# Varying a nanobody against a cupin domain protein

The target is a cupin domain-containing protein from Salinimicrobium.

Target sequence: MLVKEIISELPTATKILVRKFEQEAGSHVLAIGLNKDVILKEHKSDIPARILVIKGAVTYIAGEKRTRLELFDEHIIPVGEYHAVQPHEDSIFLVIKK

Starting nanobody, numbered straight along the chain: EVQLVESGGRLVRTGGSLRLSCAASGDIDSILIMGWFRQAPGKEREVVAEIFILLFGTWHADFVKGRFTISRDNAKNTVYLQMNSLKPEDTAVYYCAADFNRSRRPRYDHWGQGTQVTVSS

The two are predicted to dock like this:
């Protein structure tokens, strides 16, 4: 179970945890786990994406913008926008890409 | 296991351009991040650029922003470093490295042998 694997590793993880969901269609879904002390550091995406929080809470940081995402909140990641994700506690979110 | 092979390093003049290649082979499906690092004689190894394989994301160090660009060719399992506006300070051995999608593995525990870039005045 991909998300259960992330949950088990999350308390001691020192790197981002990433699992890719197997799918039959062309869309891509990733589960990303961040220990409270691990940031998903700044980068930009070359394709459109959506973030959906399924555990904990994070802040989406894009330049001076800061958008707090609570459990089950969603946020669109525009193509080319540099961003980082800062957890407030051990967190898991989905990244849904076309 | 994964093998990383760099190529493209050579002597170039100040202001010149060069593209480095890092070909990855073996069990590459578990790679999380590919990175370019450099080390000048007597200096510590430093990160130049990174590419997040599954996230389709890139990052560049400030000292190379606007001059160097990391990219990849998925069909060839190859990561590139395009280096423009080269300066003598860019003289170093350039290494390709892989960071794996496993929480228990050290960061960047697979490295190529390096390729020498020399920038003359």
């Amino acid at each position: 179970m991909l998300v259960k694997e992330i949950i088990s590793e999350l308390p001691t993880a020192t790197k981002i945890l990433v699992r890719k969901f197997e799918q039959e269609a062309g869309s891509h879904v990733l589960a990303i786990g961040l220990n409270k002390d691990v940031i998903l550091k700044e980068h930009k995406s070359d394709i459109p994406a959506r973030i959906l929080v399924i555990k904990g809470a994070v802040t989406y940081i894009a330049g001076e913008k800061r958008t707090r995402l609570e459990l089950f909140d969603e946020h669109i990641i525009p193509v080319g926008e540099y961003h980082a994700v800062q957890p407030h506690e051990d967190s898991i979110f989905l990244v849904i890409k076309k | 296991e994964v093998q990383l092979v760099e190529s493209g390093g050579r002597l170039v003049r100040t202001g010149g351009s060069l593209r480095l290649s890092c070909a990855a082979s073996g069990d590459i499906d578990s790679i999380l991040i590919m990175g370019w690092f450099r080390q000048a004689p007597g200096k510590e190894r430093e990160v130049v650029a990174e590419i997040f394989i599954l996230l389709f994301g890139t990052w560049h160090a400030d000292f190379v922003k606007g001059r160097f660009t990391i990219s990849r060719d998925n069909a060839k399992n190859t990561v590139y470093l395009q280096m423009n506006s080269l300066k003598p300070e860019d003289t170093a051995v350039y290494y390709c490295a892989a960071d794996f999608n496993r929480s228990r593995r050290p960061r960047y525990d697979h490295w190529g042998q390096g390729t020498q870039v020399t920038v003359s005045s």

All structures here, and every judgment of whether a change strengthens, weakens or preserves binding, are computed rather than measured.

## Asp99 to Arg

Asp99, in the binder's CDR3 loop, forms a salt bridge with the target's Lys15. How does an arginine mutant fare against its parent, the starting design?

It is predicted to fare far worse, with no reliable bound structure. Reversing the charge probably turns an attraction to Lys15 into repulsion. Asp99 stays.

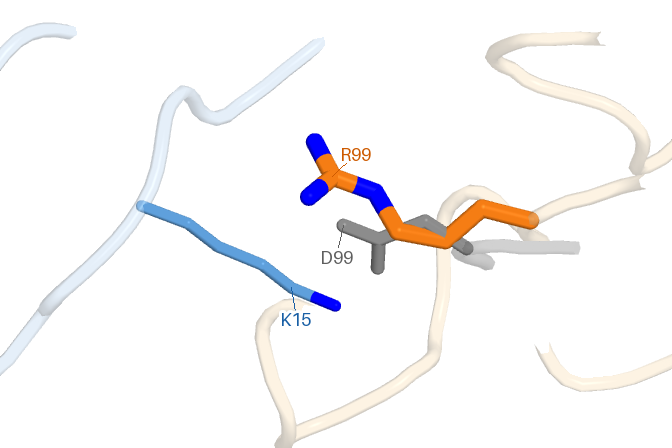
Asp99 to Arg beside target Lys15, with the old side chain in gray, the new one in orange and the target in blue. In every panel, a dashed line is a polar contact in that particular model; a bond that most other predictions lack is treated as absent in the text.

## Phe52 to Glu

Phe52, in CDR2, rests against the target's Ile16, Leu40 and Lys41. Would you keep a glutamate here or drop it?

Drop it; predicted binding suffers badly. No convincing complex emerges, perhaps because a carboxylate is costly to strip of water and place beside hydrophobic side chains.

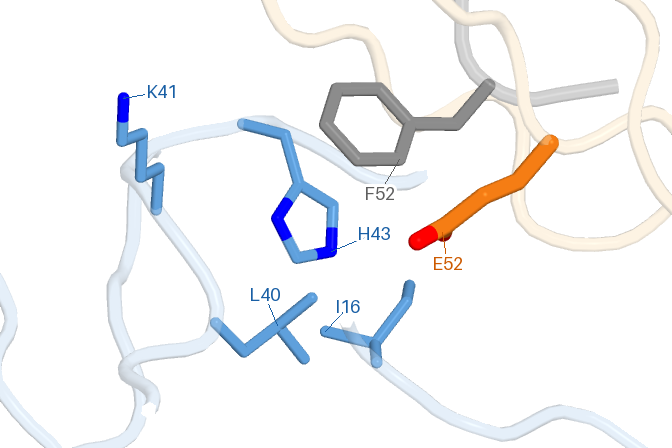
Phe52 to Glu, with target Ile16, Leu40, Lys41 and His43.

## Gly57 to His

Gly57, also in CDR2, just grazes the target's His43 and Lys44. Does histidine improve binding, or is it a liability?

It is a major predicted liability, and the mutant cannot be placed with confidence. There may be no room for a ring, or the loop may need a backbone shape that favors glycine. The parent stands.

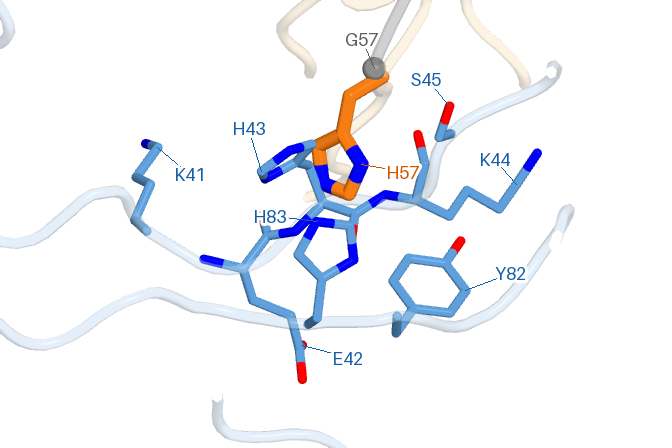
Gly57 to His laid onto the parent's pose, with target Lys41 through Ser45, Tyr82 and His83.

## Asn101 to Gly

Asn101 in CDR3 touches the target's Val18 and hydrogen-bonds to its backbone. What is the verdict on glycine?

Strongly detrimental, by prediction, so Asn101 stays. There is no dependable structure to inspect, but removing the side chain presumably sacrifices these contacts and may loosen the loop.

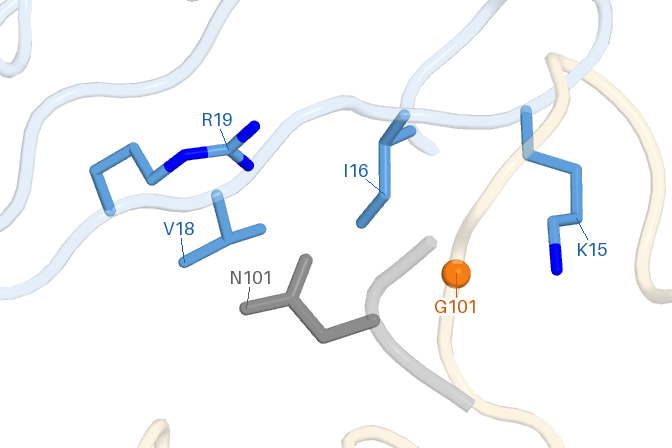
Asn101 to Gly laid onto the parent's pose, with target Lys15, Ile16, Val18 and Arg19.

## Phe52 to Leu

Leucine replaces the ring that meets the target's Ile16, Leu40 and Lys41 with a smaller, branched hydrocarbon. Does it hold the target more firmly than the parent does?

No, it is expected to hold about as firmly. Leu52 leans on the target's His43 instead, and the binder's Lys65 gains contact with target Tyr82. Another hydrophobic side chain seems acceptable even with different partners, but the parent keeps Phe52.

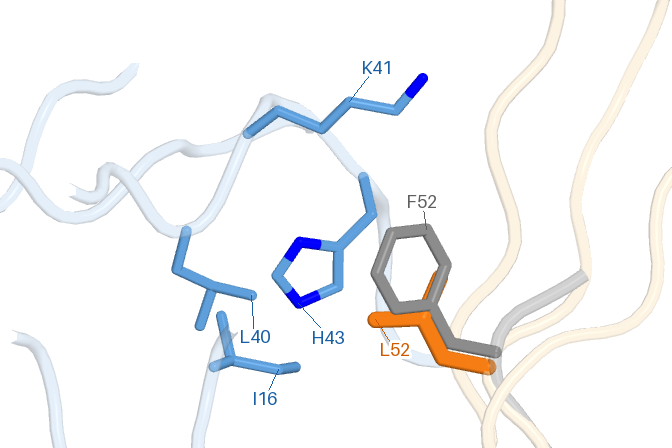
Phe52 to Leu, with target Ile16, Leu40, Lys41 and His43.

## Phe52 to Tyr

Tyrosine adds a hydroxyl to the same ring beside the target's Ile16, Leu40 and Lys41. How does this mutant compare with the parent?

It fares better in the prediction and becomes the new parent. Tyr52 keeps those partners and also reaches target His43.

Elsewhere, the binder's Asp29 gains a salt bridge to target Lys20, while its Leu32 and Leu55 pick up target Lys15 and Val95, respectively. The binder's Phe56 lets go of target Asp46 and Ile47, and its Ser103 loses a hydrogen bond to target Glu9. Tyrosine plausibly suits a patch that is hydrophobic with a polar edge, though the wider rearrangement may contribute.

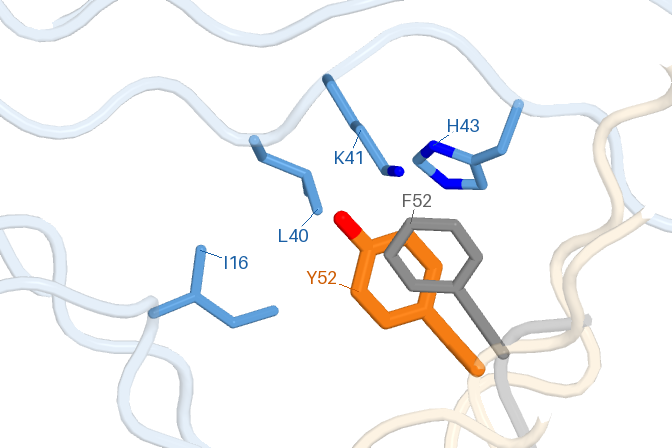
Phe52 to Tyr, with target Ile16, Leu40, Lys41 and His43.

## Leu32 to Ile

Leu32 in CDR1 lies against the target's Lys15, Ile16 and Val18. Is its isomer, isoleucine, one to keep or drop?

Drop it; computed binding suffers. Ile32 retains only Ile16, and the salt bridge from binder Asp29 to target Lys20 disappears, although binder Trp59 gains contact with target Glu42. Branching closer to the backbone probably covers this surface less well.

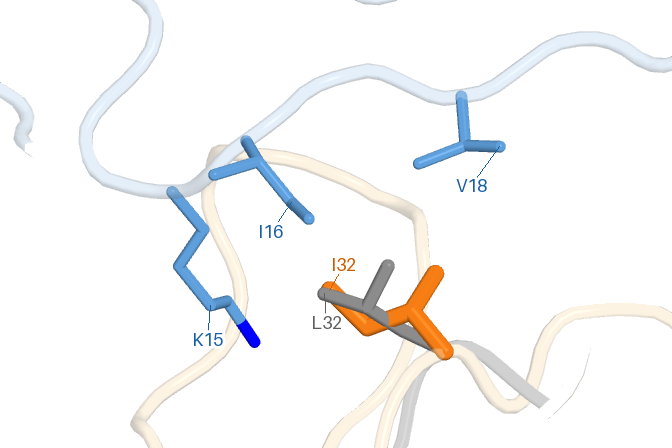
Leu32 to Ile, with target Lys15, Ile16 and Val18.

## Gly57 to Ala

Alanine adds just a methyl group where Gly57 brushes the target's His43 and Lys44. Is that a help or a liability?

It is predicted to be a severe liability, leaving no trustworthy pose, and glycine stays. Since both alanine and histidine do so poorly, the position seems to need either glycine's tiny size or its backbone freedom.

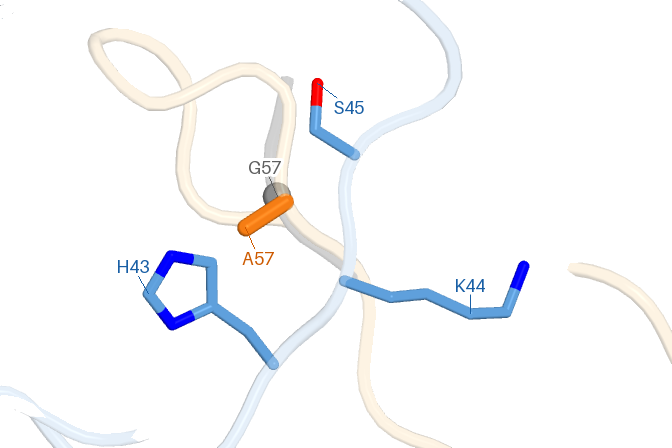
Gly57 to Ala laid onto the parent's pose, with target His43, Lys44 and Ser45.

## Tyr52 to Asn

Tyr52 spans the target's Ile16, Leu40, Lys41 and His43. What is the verdict on asparagine?

Highly detrimental to predicted binding, so the parent is unchanged. The mutant finds no clear placement on the target. A short, polar amide probably cannot replace the ring's broad packing surface.

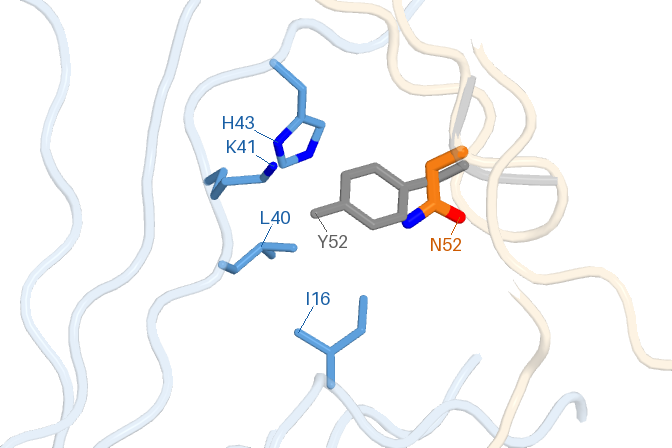
Tyr52 to Asn, with target Ile16, Leu40, Lys41 and His43.

## Arg107 to Gly

In the parent, Arg107 of CDR3 sits near the target's Lys41, which is also positively charged. Does a glycine substitution leave the target more firmly bound?

Yes, more firmly according to the prediction, and this mutant becomes the parent, with Tyr52 carried along. Gly107 only skims target Lys15. The binder's Trp59 now rests on target Tyr82, and the backbone of binder His60 hydrogen-bonds to that same residue, while the Asp29 salt bridge to target Lys20 is lost. Relief of charge repulsion is a likely reason, though added loop flexibility could also matter.

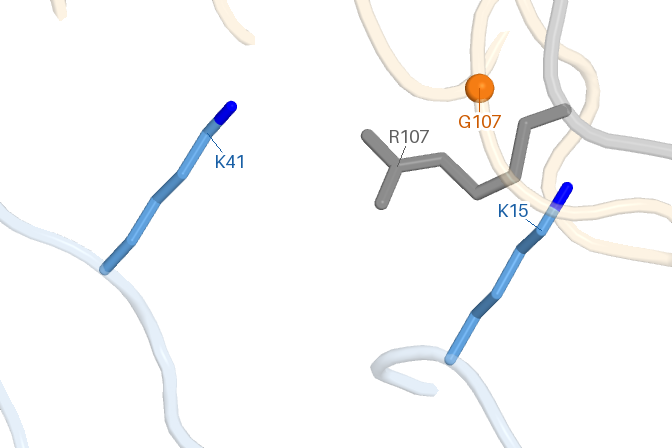
Arg107 to Gly, with target Lys15 and Lys41.

## Leu54 to Gln

Leu54 in CDR2 contacts the target's Val18 in this parent. How does polar glutamine fare in its place?

About equally, in the computed comparison. Gln54 still touches Val18, suggesting that this spot does not strictly require a hydrocarbon side chain. The parent retains leucine.

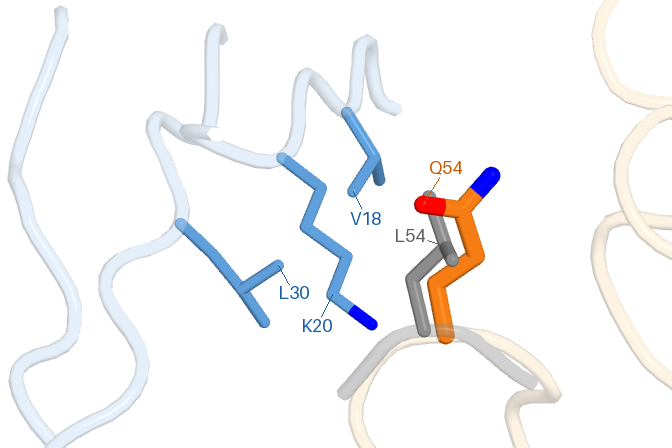
Leu54 to Gln, with target Val18, Lys20 and Leu30.

## Tyr52 to Gln

Glutamine, one carbon longer than asparagine, replaces the ring lying across the target's Ile16, Leu40, Lys41 and His43. Would you keep it or drop it?

Drop it; modelled binding weakens. Gln52 touches only His43, and the binder's Leu55 also loses target Leu40. The ring may therefore support nearby packing as well as making its own.

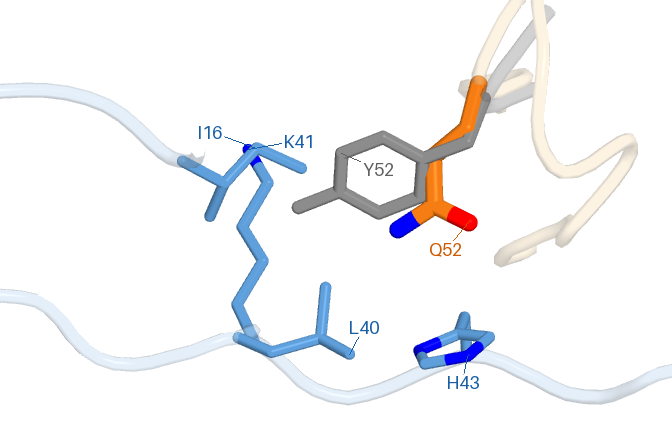
Tyr52 to Gln, with target Ile16, Leu40, Lys41 and His43.

## Tyr52 to Glu

Glutamate has much the same shape as glutamine and brings a negative charge to where Tyr52 meets the target's Ile16, Leu40, Lys41 and His43. Is it an improvement or a liability?

It is a predicted liability, and Tyr52 stays. Glu52 touches His43 and hydrogen-bonds to it, but the ring's other contacts vanish, as does that of binder Leu55 with target Leu40. Glutamate does yield a bound model here, unlike in the starting design, yet the new bond apparently cannot repay the lost packing.

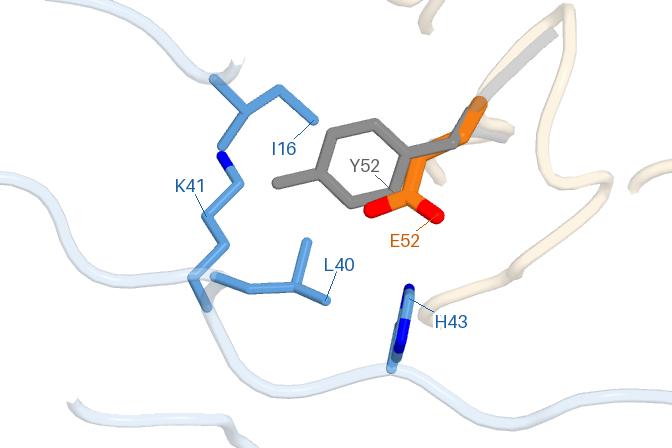
Tyr52 to Glu, with target Ile16, Leu40, Lys41 and His43.

## Thr58 to Ala

Thr58 in CDR2 pairs backbone to backbone with the target's Lys44 and also hydrogen-bonds to it through its side chain. What is the verdict on alanine?

Very detrimental in the prediction, so threonine remains. Ala58 makes only glancing contact with target Glu42 and His43, and the binder's Trp59 and His60 both lose target Tyr82. Threonine's hydroxyl and branched shape may hold this whole stretch in register, which would explain why a side-chain substitution costs backbone bonds.

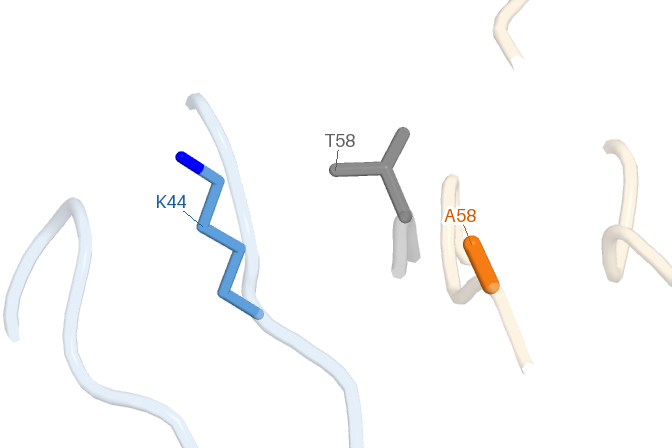
Thr58 to Ala, with target Lys44.

## Tyr52 to Arg

Arginine offers a long side chain with a flat, positive tip where Tyr52 contacts the target's Ile16, Leu40, Lys41 and His43. Is the target held more firmly?

No, it is expected to be held far less firmly, and the mutant is set aside. No credible complex is found. A charged group probably suits the hydrophobic patch poorly, and nearby target lysines may repel this one.

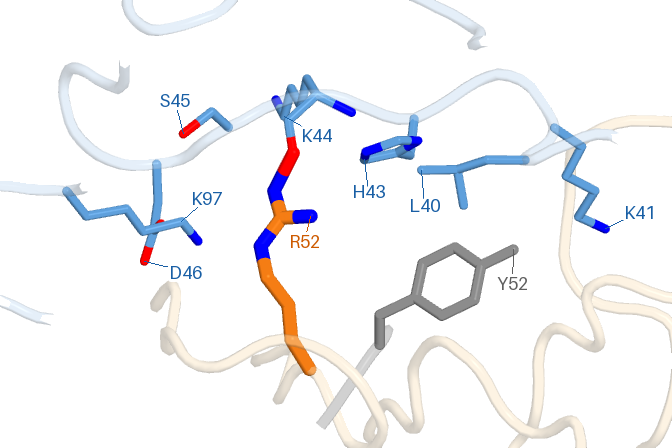
Tyr52 to Arg, with target residues including Leu40, Lys41, His43, Lys44, Asp46 and Lys97.

## Phe100 to Met

Phe100 in CDR3 makes only slight contact with the target's Lys15 in this parent. How does flexible methionine compare?

It is predicted to fare about equally, and the parent stands. Met100 forms a backbone hydrogen bond to Lys15 without any clear benefit. The aromatic ring appears to be dispensable.

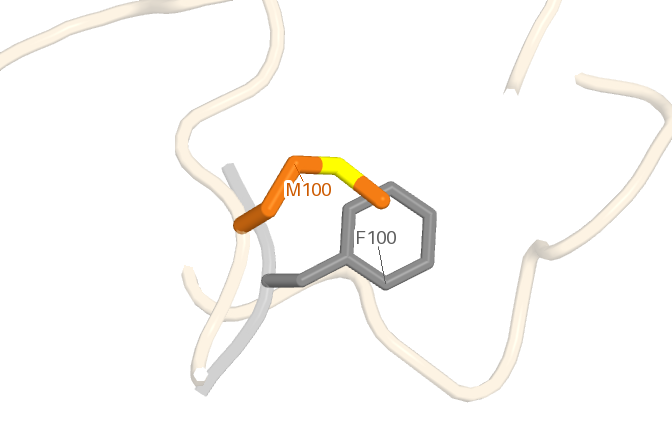
Phe100 to Met, with no target residue near enough to be drawn.

## Phe100 to Thr

Threonine puts a small, polar, branched side chain where Phe100 grazes the target's Lys15. Keep it or drop it?

Keep it; predicted binding improves. Thr100 hydrogen-bonds to Lys15 through its backbone, but so does methionine, so that bond alone is unlikely to explain the gain. The backbone of binder Arg104 also gains a hydrogen bond to target Thr14, and Tyr52 trades its packing against target Lys41 for a hydrogen bond to that residue's backbone. Threonine may act indirectly, by favoring a loop shape that seats other residues better.

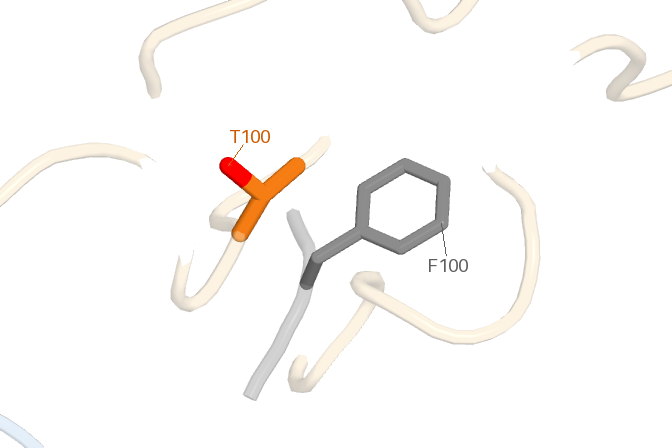
Phe100 to Thr, with no target residue near enough to be drawn.

## Phe52 to Tyr, Arg107 to Gly and Phe100 to Thr together

The best design overall carries these three substitutions. It is predicted to bind far better than the starting nanobody, and its interface is modelled with confidence.

Final sequence: EVQLVESGGRLVRTGGSLRLSCAASGDIDSILIMGWFRQAPGKEREVVAEIYILLFGTWHADFVKGRFTISRDNAKNTVYLQMNSLKPEDTAVYYCAADTNRSRRPGYDHWGQGTQVTVSS

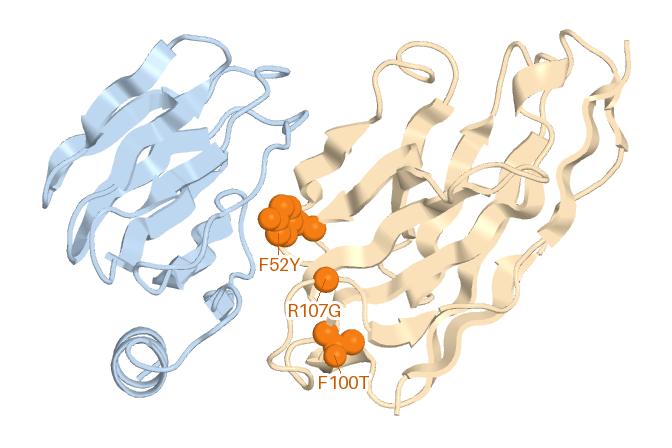
The whole final complex, with the target in pale blue, the binder in pale orange and the side chains that differ from the start as orange spheres.

## What this target wants from a binder

The predictions favor tyrosine at binder position 52, where it covers the target's Ile16, Leu40 and His43 and hydrogen-bonds to the backbone of Lys41. Phenylalanine and leucine are serviceable, while asparagine, glutamine, glutamate and arginine all lose ground. Leucine is preferred to isoleucine at binder position 32, whereas position 54 accepts either leucine or glutamine. The binder's Leu55 sits against target Val18, Leu30, Ile32 and Leu40, though no substitution tests it.

Around that packing, the models favor respecting the target's positive charges. The binder's Asp99 pairs with target Lys15, which CDR3 also grips through its backbone, and the untested Glu50 pairs with target Lys41. Arginine is best avoided at binder positions 52, 99 and 107.

Finally, the predictions favor binder residues that appear to set the loops in place: glycine at 57 and 107, threonine at 58 for backbone pairing with target Lys44, threonine at 100 and asparagine at 101. Adding even a methyl at 57, or trimming the side chain at 58 or 101, carries a large predicted cost.